Side Chains at the Interface: A Minibinder Against a Regulatory-Like Domain

The target was a carboxypeptidase regulatory-like domain-containing protein from Gemmataceae; the sequence used may be one domain of it.

Target sequence: MMRLRWSVAALILMTAIGCGGGTNALDARTTVTGNVTLDGQPLPEGTISFDANDGAAPGNATIVNGAYKLEARPGKNIVKINSYKVDPKIKPSNDPIRPVDNRVNVIPKRYNVQSELTAEVGDKTSFDFSLSTKK

The binder was a 76-residue minibinder.

Starting design sequence: DSSSSKIIKKIIKELIKELIKRRKEHNKIGDEMFEEIARVASPEERQKMLKKLNDINKQFDKEYQKQIEILQELAQ

Structures and binding effects alike were computed, never measured; they are plausible, but they remain predictions.

The starting design laid two helices, joined by a short loop, across target strands and the loops beside them. On helix 1, Arg23 formed a salt bridge with target Asp27, Asn27 hydrogen-bonded to the backbone of target Gly55, Phe34 covered target Thr47, Ile48, Ser49 and Asn60, and Arg39 hydrogen-bonded to target Tyr84. Ala41, in the loop, rested against target Arg103. On helix 2, Arg46 paired with target Glu45, Leu50 covered target Ala61 and Thr62, Asn54 hydrogen-bonded to target Asn60, and Asp61 formed a salt bridge with target Arg29.

Each mutant below was built on the reference, meaning the best design so far, and replaced it only if predicted to bind better. For each one, try to guess the outcome from the chemistry before reading on.

1. The first mutant combined Asn27→His, Leu53→Lys and Glu63→Tyr. Asn27 hydrogen-bonded to the backbone of target Gly55 and touched target Ala57; Leu53 only grazed target Asn60; Glu63 lay against target Ile17. Checked in silico, the combination looked like a severe binder downgrade, and the reference stayed. The model gave no reliable placement for the mutant, so there were no new contacts to read, and the loss could not be divided among the three mutations.

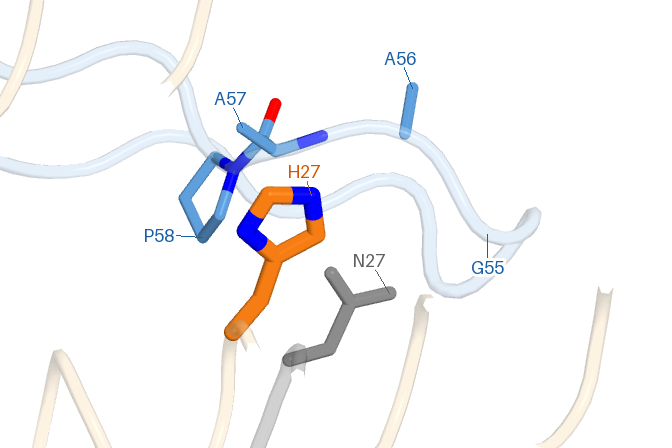
Close-up of Asn27→His with target residues Gly55, Ala56, Ala57 and Pro58; the old side chain is gray, the new one orange and the target's residues blue. In every panel, a dashed line is a polar contact in that particular model; the discussion ignores those that don't recur across predictions.

2. Ala38→Leu was tried alone. Ala38, on helix 1, sat against target Thr47. The predicted effect on binding, judged against the reference, was a large reduction, so alanine was kept. No dependable bound arrangement came out of the model. Leucine is considerably bulkier than alanine, and the likely reason is that the extra size did not fit where the helix ran close to the strand.

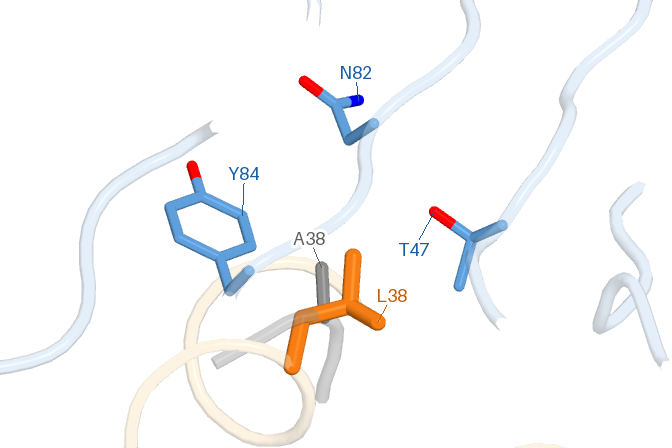
Close-up of Ala38→Leu with target residues Thr47, Asn82 and Tyr84.

3. This mutant paired Asn27→Ser with Glu69→Pro. Asn27 held the backbone of target Gly55 and touched target Ala57, while Glu69, on helix 2, hydrogen-bonded to target Asn24. In prediction, the mutant looked like a far worse binder than the reference, which was unchanged. Again the binder could not be placed with confidence. Proline fits poorly inside a helix, which may have contributed, but the pair did not show which mutation mattered.

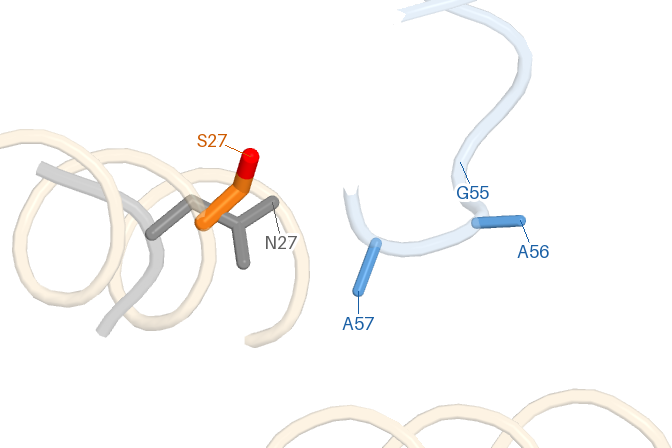
Close-up of Asn27→Ser with target residues Gly55, Ala56 and Ala57.

4. Three mutations came together: Asn27→Gln, Ala38→Trp and Ala41→Lys. The old residues touched target Gly55 and Ala57, target Thr47, and target Arg103, respectively. Carrying them, the binder was probably no different in strength from the reference, which stayed. Gln27 kept both of Asn27's contacts. In a shifted pose, Trp38 reached target Tyr84 and Arg103, while Lys41 made no steady contact, perhaps because it shares its positive charge with Arg103. Gains and losses seemed to balance.

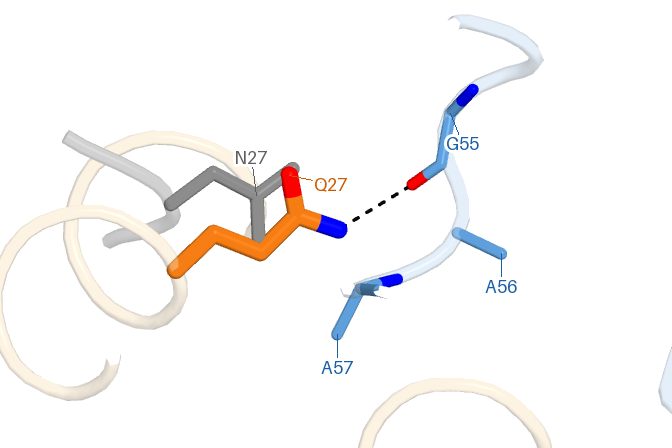
Close-up of Asn27→Gln with target residues Gly55, Ala56 and Ala57.

5. Next came Glu25→Lys, Asp61→Asn and Glu63→Leu. Glu25 made no steady contact. Asp61 formed the salt bridge with target Arg29 and also touched target Ala56 and Ala57, and Glu63 lay against target Ile17. Checked in silico, this looked like a binder downgrade, and the reference stayed. No trustworthy pose emerged. Asparagine carries no charge to pair with Arg29, a possible reason, though the other two mutations could have contributed.

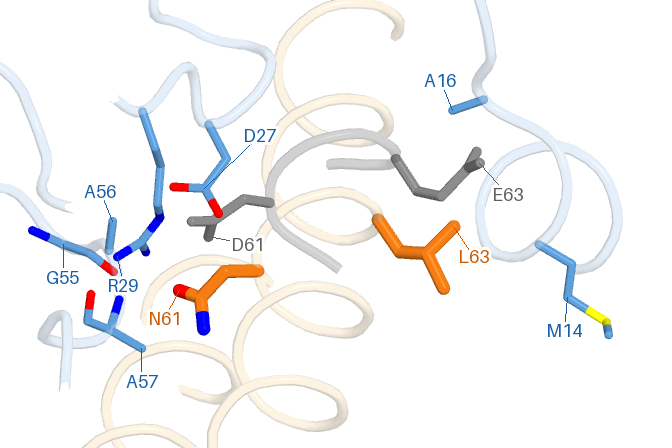
Close-up of Asp61→Asn and Glu63→Leu with target residues Met14, Ala16, Asp27, Arg29, Gly55, Ala56 and Ala57.

6. Lys13→Ala, Lys17→Glu and Glu35→Asp all fell on helix 1, at residues with no steady target contact. The predicted effect on binding, judged against the reference, was an improvement, so all three were carried forward. None of the new residues touched the target either. The pose shifted, however: Asn27 gained a hydrogen bond to the backbone of target Ala56, and Gln65 gained one to the backbone of target Leu26, while Asp61 lost its contact with target Ala57. The contacts do not show how the mutations caused this.

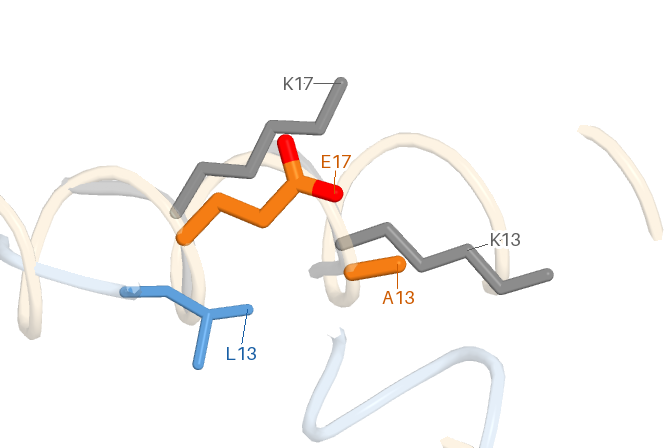
Close-up of Lys17→Glu and Lys13→Ala with target residue Leu13, the old binder laid onto the new pose.

7. Ile20→Val was tried alone. Ile20, on helix 1, made only marginal contact with target Met14, Asp54 and Gly55. In prediction, the mutant looked neither better nor worse than the reference, which kept its isoleucine. Val20 still grazed Asp54 and Gly55, and Gln47 lost a hydrogen bond to target Thr62. The two side chains are both nonpolar and differ little in size, so a small effect at this fringe position is unsurprising.

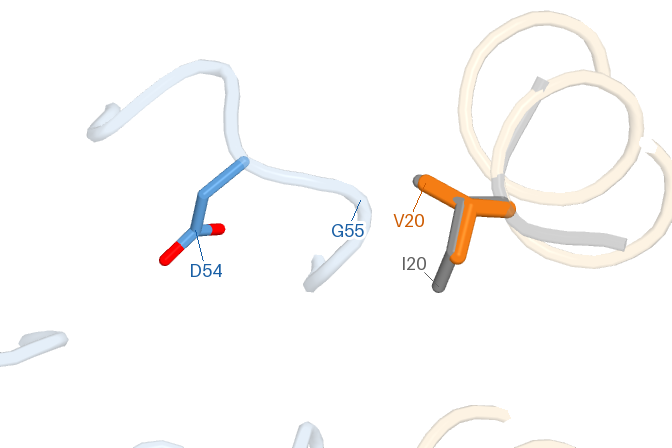
Close-up of Ile20→Val with target residues Asp54 and Gly55, the old binder laid onto the new pose.

8. Leu50→Phe changed a central residue of helix 2, one that covered target Asn60, Ala61 and Thr62. Carrying it, the binder was probably weaker than the reference, and leucine stayed. Phe50 kept those contacts and added target Thr47, yet the pose shifted, and both Ala41's contact with target Arg103 and Gln47's hydrogen bond to target Thr62 were lost. The larger ring may have gained its own contact at its neighbors' expense.

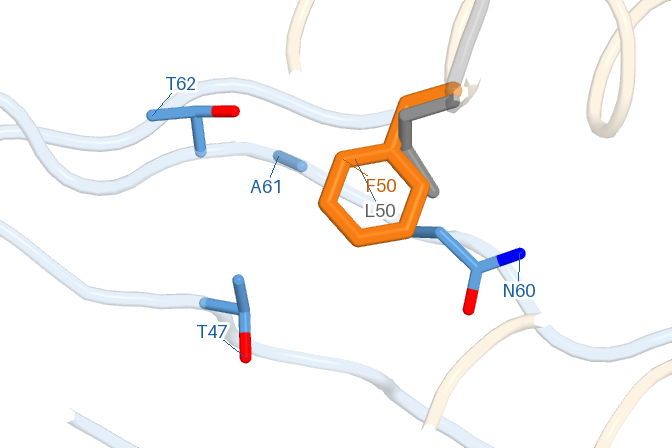
Close-up of Leu50→Phe with target residues Thr47, Asn60, Ala61 and Thr62.

9. This mutant combined Ala38→Leu, Arg46→Tyr and Tyr64→Phe. Ala38 touched target Thr47 and Tyr84, Arg46 formed a salt bridge with target Glu45 despite lying near the like-charged Arg103, and Tyr64 only skimmed target Leu26. Checked in silico, it looked like a severe binder downgrade, leaving the reference in place. The modelled pose was unreliable. Tyrosine cannot replace arginine's positive charge opposite Glu45, a plausible part of the loss, but the three mutations were not separated.

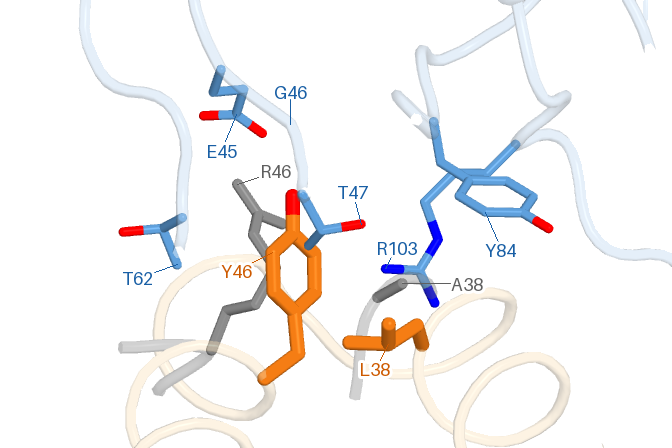
Close-up of Arg46→Tyr and Ala38→Leu with target residues Glu45, Gly46, Thr47, Thr62, Tyr84 and Arg103.

10. Phe34→Arg replaced an aromatic residue on helix 1 that covered target Thr47, Ser49 and Asn60. The predicted effect on binding, judged against the reference, was an improvement, and Arg34 was carried forward. It kept Ser49 and Asn60 but gave up Thr47. Elsewhere, Arg39 gained a salt bridge with target Asp101, while Ala41 lost target Arg103 and Gln47 lost its hydrogen bond to target Thr62. Arginine's polar, charged end probably suited the polar Ser49 and Asn60 better than a phenyl ring did.

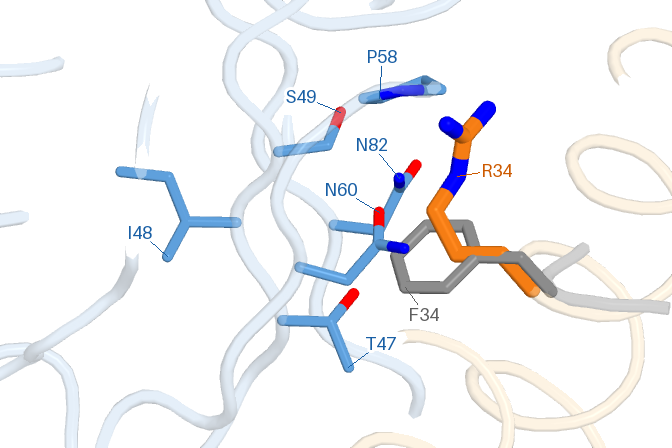
Close-up of Phe34→Arg with target residues Thr47, Ile48, Ser49, Pro58, Asn60 and Asn82.

11. Leu50→Ser returned to the middle of helix 2, where Leu50 now rested on target Ala61. In prediction, the mutant looked like a far worse binder than the reference, so leucine stayed again. No pose could be trusted. Serine is small and polar, and the likely reason is that it gave up the nonpolar surface that had faced Ala61.

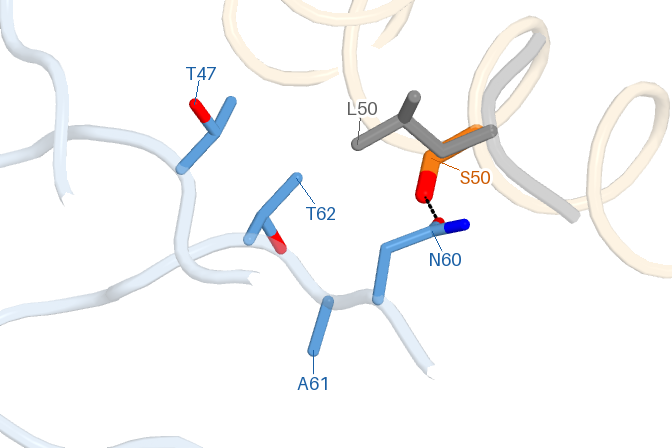
Close-up of Leu50→Ser with target residues Thr47, Asn60, Ala61 and Thr62.

12. Asn27→Ser was combined with Ala41→Pro. Asn27 hydrogen-bonded to the backbone of target Gly55 and touched target Ala57; Ala41 had no steady contact. Carrying both, the binder was probably stronger than the reference, and both were carried forward. Ser27 kept Ala57 but lost the hydrogen bond, while Pro41 lay against target Arg103. Lys24 gained a hydrogen bond to target Asn53, and Arg23 let go of target Gly55. Proline's larger nonpolar surface may have helped the loop, but the two mutations were never separated.

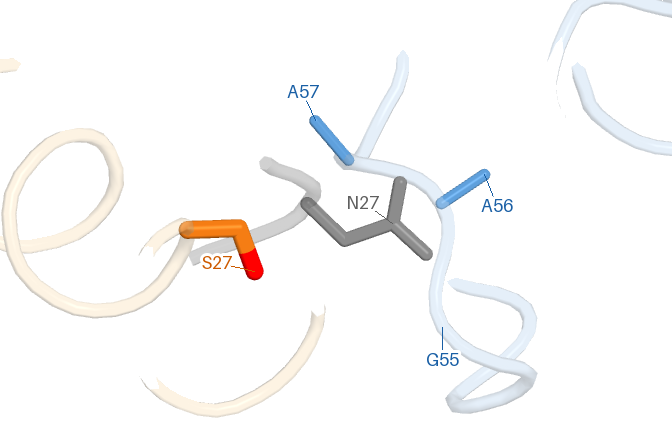
Close-up of Asn27→Ser with target residues Gly55, Ala56 and Ala57.

13. Ile12→Val, at a residue without steady contact, was joined by Arg34→Phe, which restored the starting residue. Arg34 touched target Ser49 and Asn60 and lay near the like-charged Lys80. Checked in silico, the pair looked like a severe binder downgrade, and the reference stayed. Phe34 covered target Thr47, Ile48, Ser49 and Asn60, more than Arg34 had, but Ser27, Asp31 and Lys58 lost their contacts with target Ala57, Pro58 and Arg29. As before, a polar side chain seemed to suit this spot better, though Ile12→Val may have played a part.

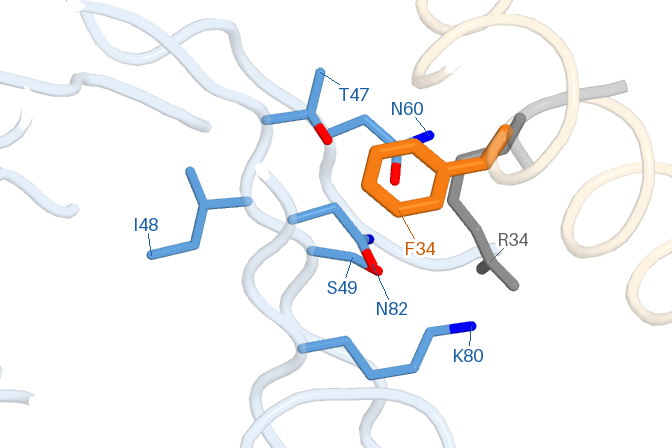
Close-up of Arg34→Phe with target residues Thr47, Ile48, Ser49, Asn60, Lys80 and Asn82, the old binder laid onto the new pose.

14. Lys24→His, Asp61→Ile and Gln65→Met came together. Lys24 hydrogen-bonded to target Asn53, Asp61 formed the salt bridge with target Arg29, and Gln65 hydrogen-bonded to the backbone of target Leu26. The predicted effect on binding, judged against the reference, was a large reduction, so none was kept. The model found no convincing pose. Isoleucine has no charge to offer Arg29, a probable contributor, but the shares of the three remain unknown.

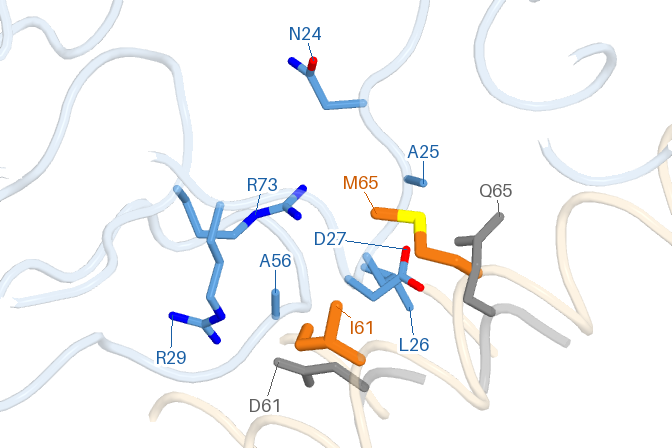
Close-up of Asp61→Ile and Gln65→Met with target residues Asn24, Ala25, Leu26, Asp27, Arg29, Ala56 and Arg73, the variant laid onto the earlier design's pose.

15. Ser27→Asn, Asn57→Gln and Gln65→Asn were tried together. Ser27 and Asn57 both touched target Ala57, and Gln65 held the backbone of target Leu26 while touching target Ala25 and Asp27. In prediction, the mutant looked like a far worse binder than the reference, which stayed. Yet Asn27 regained its hydrogen bond to the backbone of target Gly55, Gln57 kept Ala57, and Asn65 added a hydrogen bond to Asp27. Lys24 lost target Asn53, and Arg39 lost its hydrogen bond to target Tyr84. These changes do not fully explain so large a drop.

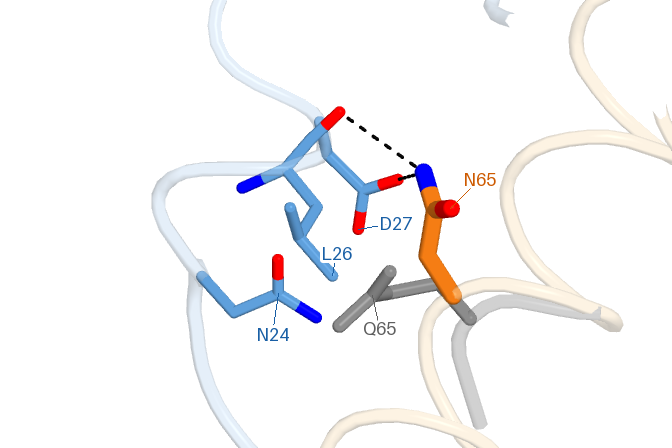
Close-up of Gln65→Asn with target residues Asn24, Leu26 and Asp27, the old binder laid onto the new pose.

16. Ala38→Trp, Arg39→Val and Pro41→Asp clustered around the end of helix 1. Ala38 touched target Thr47 and Tyr84, Arg39 hydrogen-bonded to Tyr84, and Pro41 lay against target Arg103. Carrying all three, the binder was probably much weaker than the reference, which was retained. No firm pose was predicted. Valine's side chain cannot hydrogen-bond to Tyr84, a likely part of the loss, though the mutations were not tested apart.

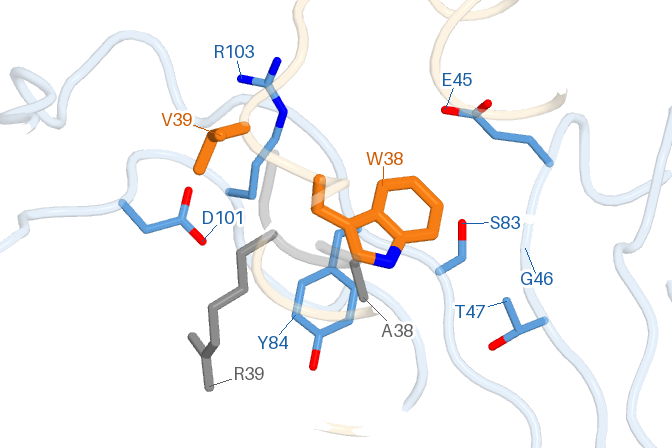
Close-up of Ala38→Trp and Arg39→Val with target residues Glu45, Gly46, Thr47, Ser83, Tyr84, Asp101 and Arg103.

17. Ile20→Arg, Ile68→Phe and Glu69→Lys spanned both helices. Ile20 grazed target Asp54 and Gly55, Ile68 rested on target Leu26, and Glu69 had no steady contact. Checked in silico, the mutant looked like a severe binder downgrade, and the reference stayed. Arg20 and Lys69 found no steady partner, and Phe68 moved to target Ala16 and Ile17. Lys24 lost target Asn53 and Gly55, and Ser27 lost target Ala57. The shifted pose may account for some of the drop, but no single mutation could be blamed.

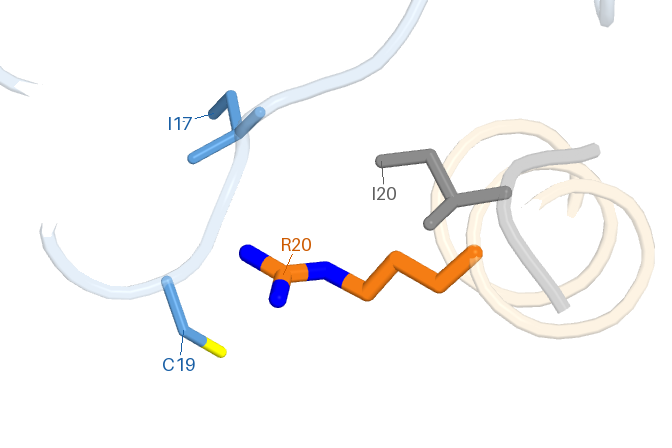
Close-up of Ile20→Arg with target residues Ile17 and Cys19, the old binder laid onto the new pose.

18. Asp31→Lys reversed a charge on helix 1. Asp31 touched target Pro58 and lay near the like-charged Asp51. The predicted effect on binding, judged against the reference, was neutral, so aspartate stayed. Lys31 did form a salt bridge with Asp51 and kept Pro58. However, Lys24 lost target Asn53 and Gly55, and Arg34 lost target Ser49, which may have cancelled the gain.

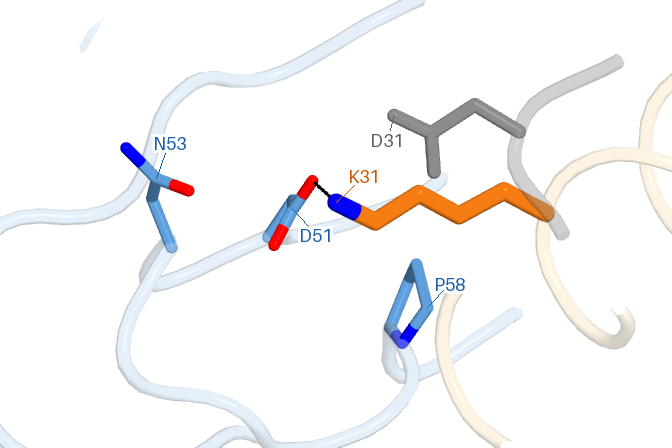
Close-up of Asp31→Lys with target residues Asp51, Asn53 and Pro58.

The overall best design was therefore the reference formed by the twelfth mutant. It carried Lys13→Ala, Lys17→Glu, Asn27→Ser, Phe34→Arg, Glu35→Asp and Ala41→Pro, and was predicted to bind far better than the starting design.

Final design sequence: DSSSSKIIKKIIAELIEELIKRRKEHSKIGDEMRDEIARVPSPEERQKMLKKLNDINKQFDKEYQKQIEILQELAQ

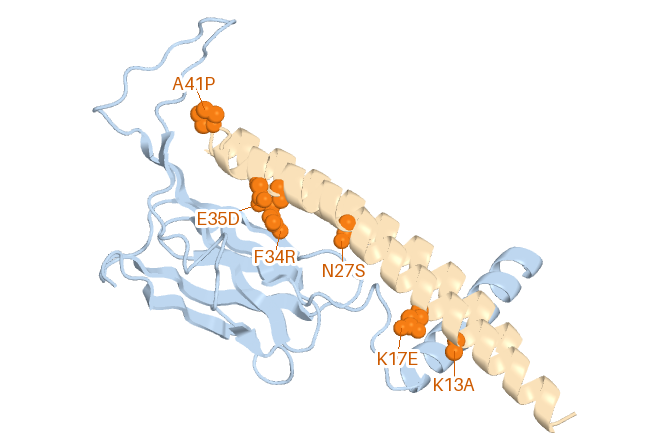
The whole final complex, with the target pale blue, the binder pale orange and the side chains that differ from the start shown as orange spheres.

What did this target want from a binder? On helix 2, the predictions favored leucine at position 50, against target Ala61: both a larger aromatic and a small polar residue were predicted to be worse there, each tested alone. On helix 1, they favored arginine at 34, near target Ser49 and Asn60. Alanine at 38 was safer than leucine; tryptophan there gave mixed results, always in company.

Other lessons are less certain because the mutations came in groups. The predictions were consistent with keeping Asp61 opposite target Arg29, Arg46 opposite target Glu45, Arg39 beside target Tyr84 and Gln65 by target Leu26. Serine at 27 and proline at 41 were favored as a pair, though serine also appeared in a failed combination. Asn54, hydrogen-bonded to target Asn60, was never varied.

The things to avoid, on these predictions, were bulk added at a tight contact, charge removed from a salt bridge, and the assumption that more contacts mean tighter binding. Phe50, Phe34 and Lys31 all gained contacts of their own without a predicted benefit, so a new contact should be weighed against what the rest of the interface gives up.